Changing a minibinder against a zinc-responsive regulator

The target is a Zn(2+)-responsive transcriptional regulator from Gammaproteobacteria.

Target sequence: MQRIGELAGACGIKPDTLRFYEKNGLLNPVNRSPKGYRLYSEEDAQQLRFILRAKAMGFSLSDIRELLNIEASRSDWVCADVKGMVEAKVDELQTKIDEMIRLRDSLQTLADACCGGAESAIHCSILDTLETK

Starting binder, 67 residues: GLRAELKALVEQAKQTKDPKDKLKMIDYVRDILLEVGKQNAPLGDVEFENFILEQLEQLTDLERAVQ

Predicted structure:
């Protein structure tokens, strides 16, 4: 059993980060010390680590809630359902990658349009384009 | 916008000089950040969620500096 500061420290996060996950219902400690402080079990700590790993992978709180629901009800789910949810997340990331590639290509085109000479920045076509748009 | 308003609240807590008033302001802003984060969670906006977390971490740092 751990207090909020001990658990947060053990996981490398700040106590307010832990409070954020509690506020969102992702972590629901039920144990209390004799003085009324929240106490976190090892099960609570394992759930926090799961949340932190999923957050690090780019999952939203809504995604994480769904993942936790699946974990709690594994007998009601098949592996294909979990795979489908993860594949949907992969597709979302692929879309963002494609958008970043398009941005990179647009910036490269802008850079290629500039002569890149020793001329004053006052006459730089890149800066002119950014200023007028 | 909402981000600018939330940043302004954190800045107001930073600028509060009296330690007792500063701790009260920190608690107030923390509650706002937590509630706004909860209300916006269904949107699935990871970037906004990270923004809220960053502001909350700043409040922890401010609170430690008072103590």
């Amino acid at each position: 059993m751990q207090r909020i500061g001990e658990l947060a420290g053990a996981c490398g996060i700040k106590p307010d980060t832990l409070r954020f996950y509690e506020k969102n219902g992702l972590l629901n400690p039920v144990n209390r010390s004799p003085k009324g402080y929240r106490l976190y079990s090892e099960e609570d700590a394992q759930q926090l680590r799961f949340i932190l790993r999923a957050k690090a992978m780019g999952f939203s709180l809504s995604d994480i809630r769904e993942l936790l629901n699946i974990e709690a009800s594994r007998s009601d789910w098949v592996c294909a359902d979990v795979k489908g949810m993860v594949e949907a997340k992969v597709d979302e990331l692929q879309t963002k990658i494609d958008e970043m590639i398009r941005l990179r290509d647009s910036l490269q085109t802008l850079a290629d349009a500039c002569c890149g000479g020793a001329e004053s920045a006052i006459h730089c076509s890149i800066l002119d384009t950014l200023e007028t748009k | 916008g909402l981000r600018a308003e939330l940043k302004a609240l954190v800045e107001q807590a930073k600028q509060t000089k009296d330690p007792k008033d500063k701790l009260k302001m920190i608690d107030y802003v923390r509650d706002i950040l937590l509630e706004v984060g909860k209300q916006n969670a269904p949107l699935g906006d990871v970037e906004f969620e990270n923004f809220i977390l960053e502001q909350l971490e700043q409040l922890t740092d401010l609170e430690r500096a008072v103590q």

All structures and outcomes here are computed, and none has been confirmed by experiment.

Problem. The template, meaning the best design so far, is at first the starting binder. Its R64, in helix 3, sits near the like-charged target K14. Is the R64E variant predicted to bind less well than the template?

Solution. No, about as well. E64 forms a salt bridge with target K14, but this apparently adds little. The template stays.

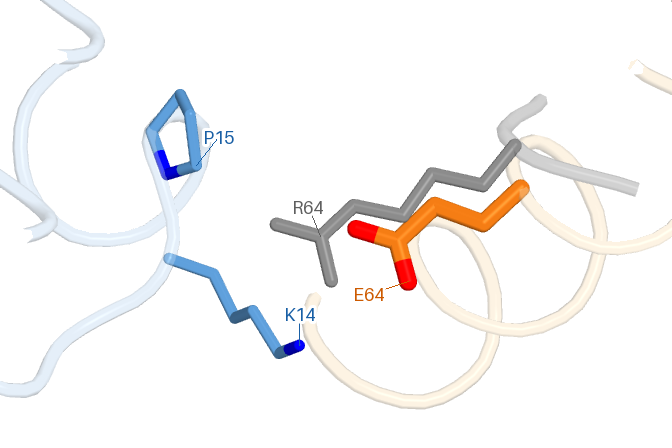
R64E beside target K14 and P15, with the old side chain gray, the new one orange and target residues blue. The close-ups each come from a single predicted structure, whose polar contacts are dashed; the text counts only contacts that most of the models share.

Problem. In binder helix 3, I52 rests against target F20 and E57 against target K14. Is there any predicted binding benefit from I52T+E57Y?

Solution. None. It's a large liability, and the variant cannot be placed reliably. Threonine may cover F20 poorly, or tyrosine may crowd K14; this round cannot separate the two.

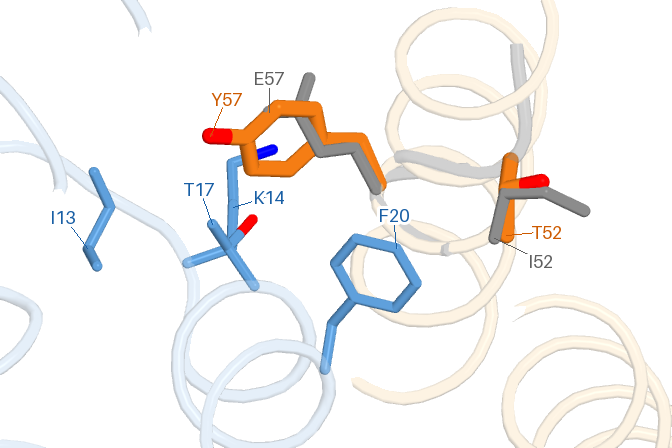
I52T+E57Y overlaid on the template's pose, near target K14, T17 and F20.

Problem. Binder I52 touches target F20, while D61, further along helix 3, forms a salt bridge with target K14. Does I52L+D61F make this a better binder in the prediction?

Solution. No, a worse one, with an uncertain position on the target. Phenylalanine cannot form that salt bridge, though either change could be responsible.

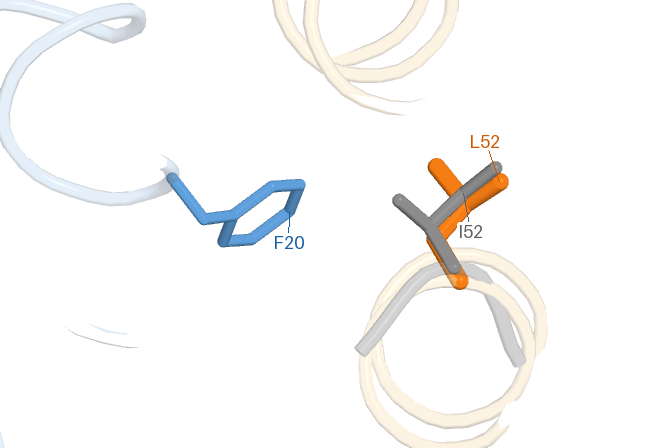
I52L beside target F20.

Problem. R30, in binder helix 2, lies against target D16 and pairs with its charge, close to the positive target R19. Is R30S a predicted upgrade over the template?

Solution. No, it's a steep downgrade, and no dependable binding arrangement emerges. Short, neutral serine probably gives up a hold on D16 that outweighs any repulsion from R19.

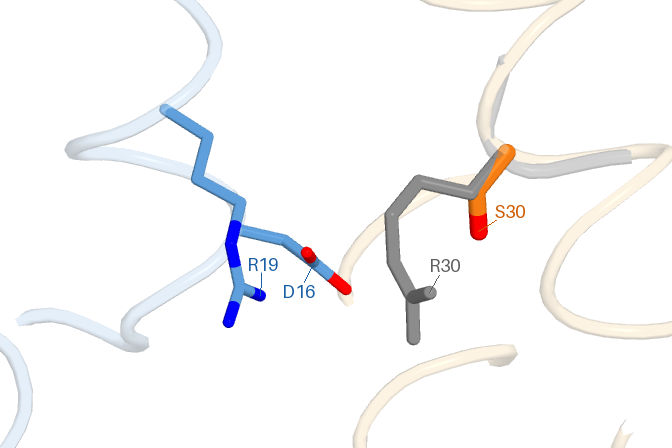
R30S overlaid on the template's pose, near target D16 and R19.

Problem. K38, in binder helix 2, lies along target K23. Good or bad for predicted binding: K38W?

Solution. Very bad, and the variant finds no convincing placement. A rigid tryptophan ring may not fit where a slender, flexible lysine does.

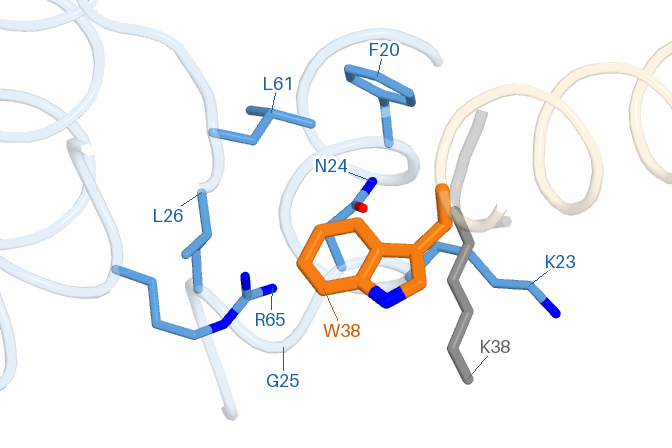
K38W overlaid on the template's pose, near target F20, K23, N24 and L61.

Problem. Binder I52 meets the ring of target F20. Would one expect I52L alone to bind less well than the template?

Solution. No, comparable binding is expected, and the template stays. Leucine, equally large and hydrophobic, keeps the F20 contact. This points to D61F as the likelier cause of the loss with I52L+D61F.

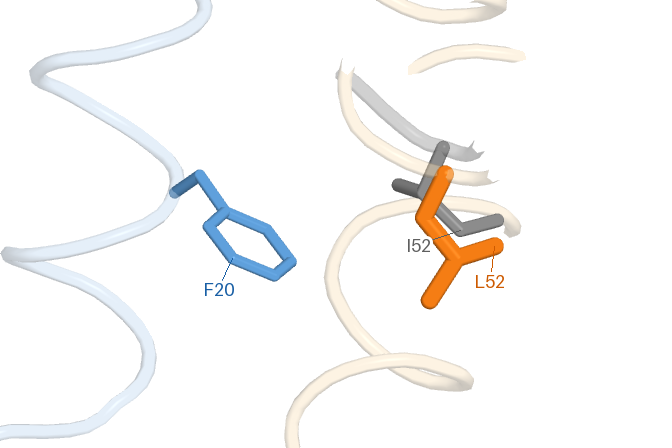
I52L next to target F20.

Problem. Binder D61 pairs with the charge of target K14. Would the D61W variant be predicted to bind less well than the template?

Solution. Yes, less well, and its placement is doubtful. Both aromatic residues tried here accompany a loss, suggesting that K14 is better served by a small acidic partner.

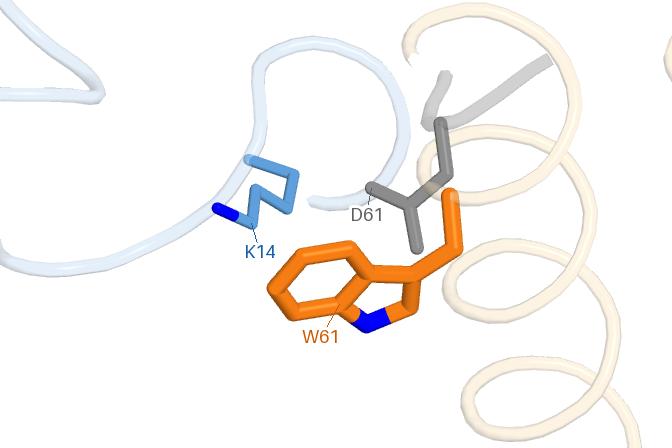
D61W beside target K14.

Problem. L53, in binder helix 3, sits against target T17 and F20. Does the prediction show any binding benefit from L53I?

Solution. Yes, a predicted benefit, and L53I enters the template. I53 touches the same two residues, while binder E57 gains a hydrogen bond to target T17 and binder E63 comes near the like-charged target D16. Branching closer to the backbone may seat the helix slightly differently.

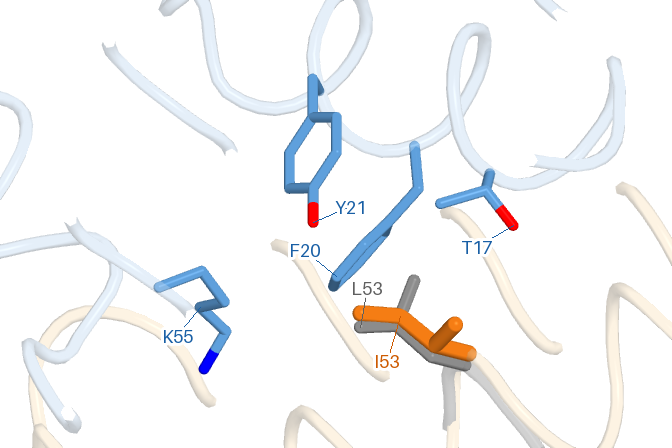
L53I among target T17, F20, Y21 and K55.

Problem. L34, in binder helix 2, contacts target F20 and K23. Does L34F improve predicted binding?

Solution. No, it's no different, so L34 stays. F34 also reaches target R19, and binder I53 reaches target Y21, but binder E35 and K38 lose their contacts with target K23. The gains and losses plausibly cancel.

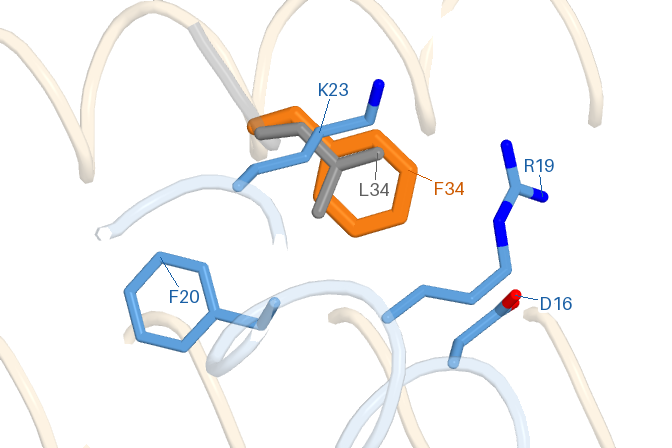
L34F among target D16, R19, F20 and K23.

Problem. E49, in binder helix 3, forms a salt bridge with target K55, touches target S60 and L61, and hydrogen-bonds to the L61 backbone. Binder I53 meets target T17 and F20. Is E49A+I53W a predicted upgrade?

Solution. No, it's a major downgrade, with no trustworthy placement. Alanine cannot make glutamate's polar bonds, and tryptophan may overfill the space beside F20. Either could explain it.

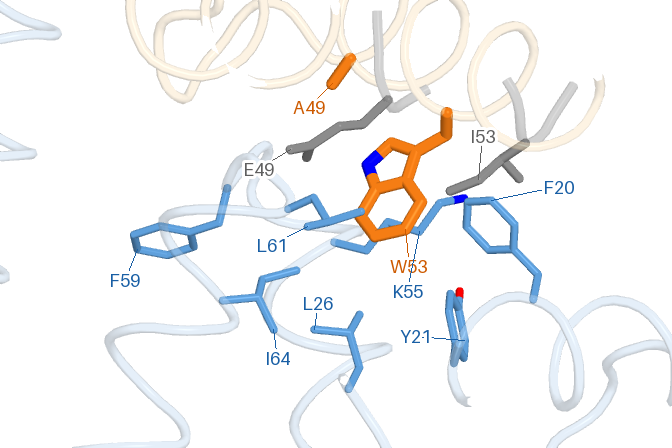
E49A+I53W near target F20, Y21, K55 and L61.

Problem. A41, in binder helix 2, touches target L61 and makes a backbone hydrogen bond with target S62. Binder I53 contacts target T17 and F20. Good or bad for computed binding: A41V+I53V?

Solution. Very bad. Yet both valines keep those contacts, and binder V41 and K38 add contacts with target N24. The contacts do not explain the loss, and neither change is tested alone.

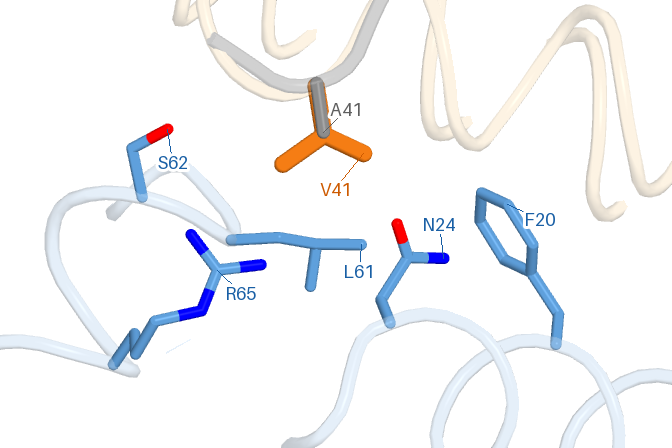
A41V near target N24, L61 and S62.

Problem. Binder R64 still lies near target K14, in a template that now carries L53I. Would one anticipate a drop in predicted binding from R64E here?

Solution. No, comparable binding is predicted, and the template stays. This time E64 only grazes K14, so the position seems peripheral.

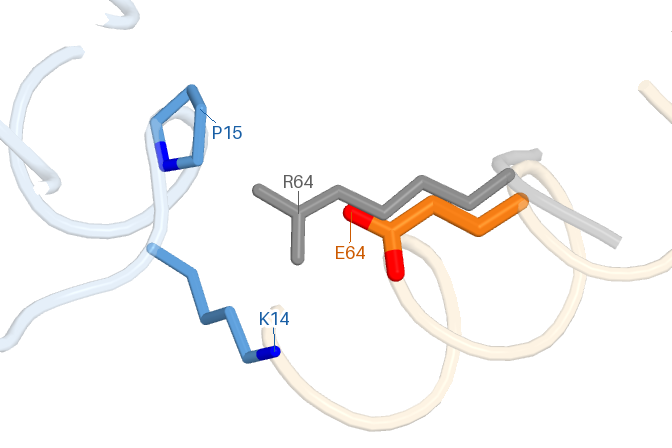
R64E near target K14 and P15.

Problem. Binder L34 contacts target F20 and K23, and L56, in binder helix 3, contacts target D16 and F20. Is the L34V+L56Y variant predicted to bind less well than the template?

Solution. Yes, far less well, and where it would sit is unclear. Shrinking one neighbor of F20 while enlarging another may spoil the fit, though their shares are unknown.

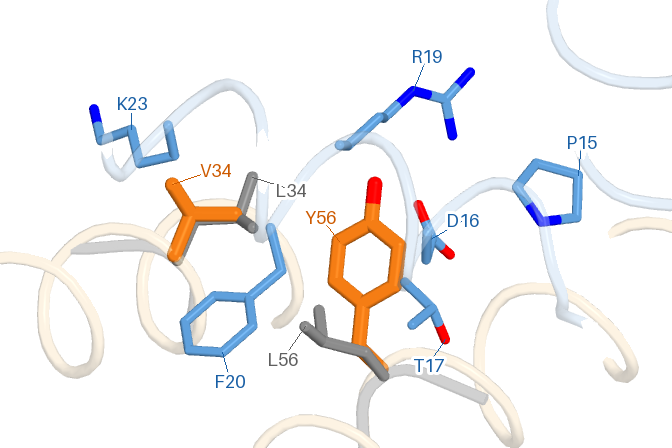
L34V+L56Y overlaid on the template's pose, near target D16, F20 and K23.

Problem. T60, in binder helix 3, touches target K14 and hydrogen-bonds to target D16. Any predicted binding benefit from T60D?

Solution. Yes, there is a predicted benefit, and T60D joins the template. D60 lies against K14 and D16 and hydrogen-bonds to the D16 backbone. Binder I53 and E57 lose their contacts with target T17, and binder E63 is no longer close to D16. Aspartate suits the exposed backbone NH groups at the start of a helix, which, with K14 nearby, may outweigh sitting beside another acid.

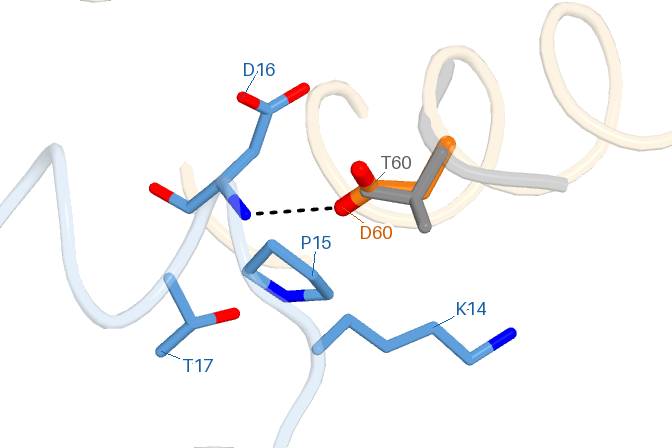
T60D among target K14, P15, D16 and T17.

Problem. Binder E57 leans on target K14, while binder R64 now has no lasting target contact. Does E57N+R64E make this a better binder, as modelled?

Solution. Yes, it does, and both changes are carried forward. N57 keeps the K14 contact and hydrogen-bonds to target T17, whereas E64 only brushes K14. Since R64E made no difference on earlier templates, the short polar asparagine is the likelier contributor, although it is never tested alone.

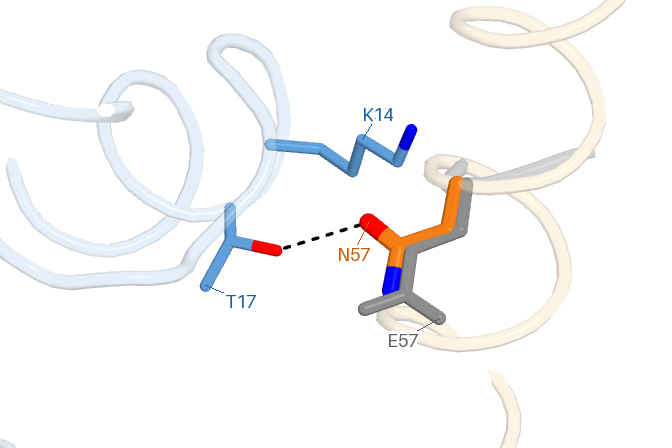
E57N beside target K14 and T17.

Problem. Binder R30 holds target D16 through a salt bridge, and binder E64 skims target K14. Is R30N+E64L a predicted upgrade over the template?

Solution. No, it's a downgrade. N30 offers D16 only a hydrogen bond, L64 makes no lasting contact, and binder L34 loses a contact it has with target R19 in this template. The missing salt bridge is the likelier cause, in keeping with R30S.

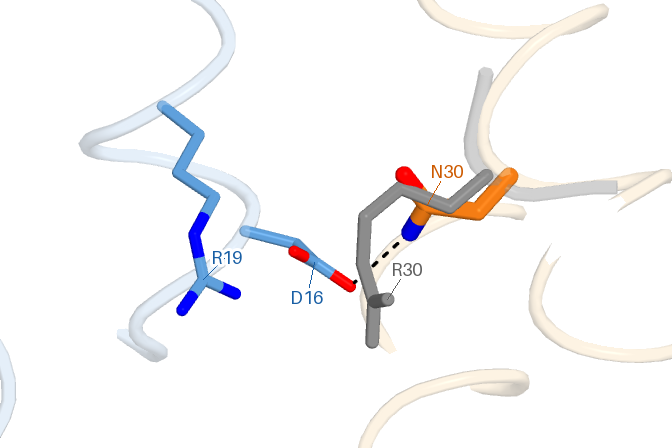
R30N beside target D16 and R19.

Problem. G44, in a binder loop, lightly contacts target S60 and S62. Binder D60 touches target K14 and bonds to the backbone of target D16. Good or bad for predicted binding: G44L+D60F?

Solution. Very bad. L44 finds no lasting partner, F60 touches target K14 and P15 without that hydrogen bond, and binder A41 loses target L61. The lost bond, a loop that needs glycine's flexibility, or both could be responsible.

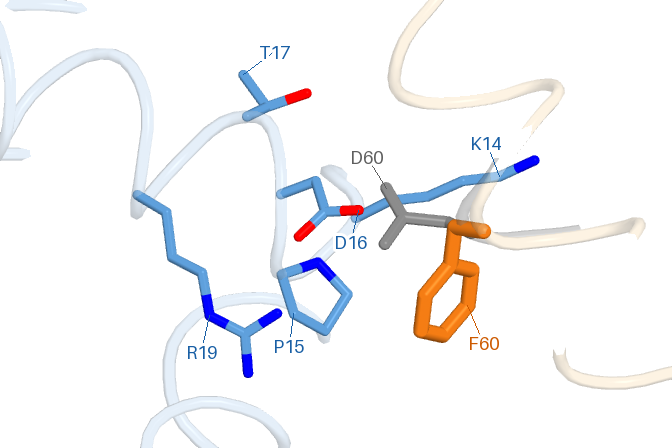
D60F near target K14, P15 and D16.

Problem. Binder L56 lies against target D16 and F20. Would one expect the L56R variant to bind less well than the template?

Solution. Yes, it is predicted to bind much less well, with no reliable placement. Although arginine could in principle pair with D16, the site probably needs a compact hydrophobic residue against F20, which also fits the L34V+L56Y result.

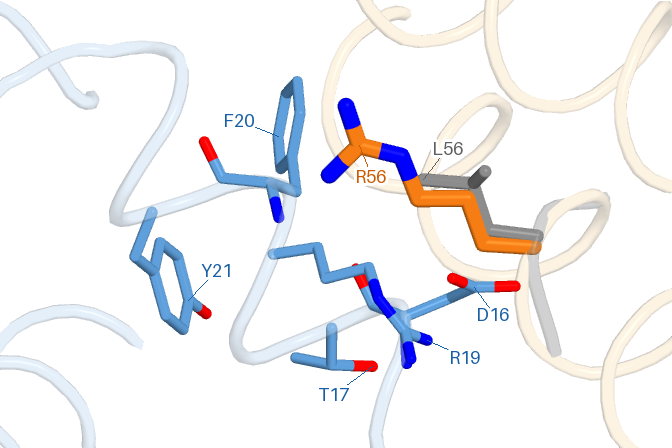
L56R overlaid on the template's pose, near target D16, R19 and F20.

Problem. L2, in binder helix 1, has no lasting contact with the target. Is the L2K variant predicted to bind less well than the template?

Solution. No, about as well, and the template stays. K2 also lies away from the target, which probably explains the indifference. Binder L34 loses its contact with target R19 at no evident cost.

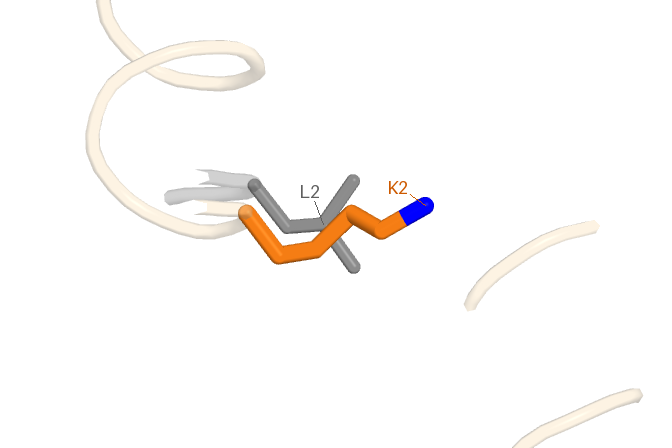
L2K, with no target residue close enough to be drawn.

The best design overall carries L53I+E57N+T60D+R64E. It is predicted to bind far better than the starting binder, and its interface is modelled with confidence.

Final sequence: GLRAELKALVEQAKQTKDPKDKLKMIDYVRDILLEVGKQNAPLGDVEFENFIIEQLNQLDDLEEAVQ

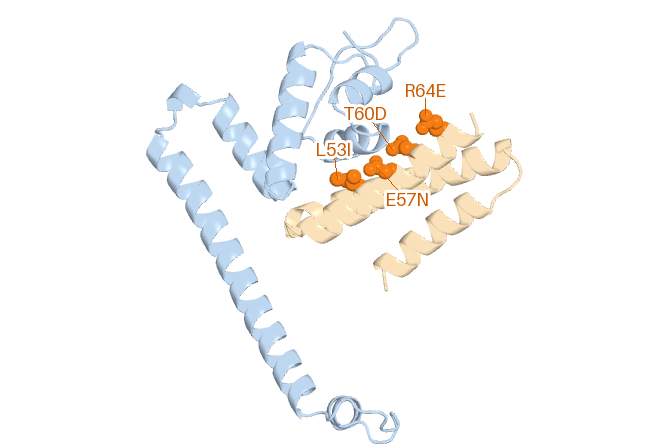
The whole final complex, with the target pale blue, the binder pale orange and the changed side chains as orange spheres.

The predictions favor a binder that surrounds target F20 with medium-sized hydrophobic side chains from helices 2 and 3: leucine or phenylalanine at binder position 34, isoleucine or leucine at 52, isoleucine at 53 and leucine at 56. Around target K14, D16 and T17, they favor polar partners, namely binder R30 and D61 for salt bridges, D60 for the backbone hydrogen bond, and probably N57 for T17.

The best design also keeps binder E35 and K38 against target K23, and binder A41, V46 and E49 against the target's S60 to S62 stretch, with E49 bridging to target K55. Of these, only K38 is tested alone. Binder positions 2 and 64 appear to matter little.

The predictions argue against short neutral residues at binder position 30, tryptophan at 38 or 61, and arginine at 56. Aromatic residues at 53, 56, 57 and 60 also fare badly, though only in combination with other changes. An added contact or a matched charge does not by itself ensure better predicted binding.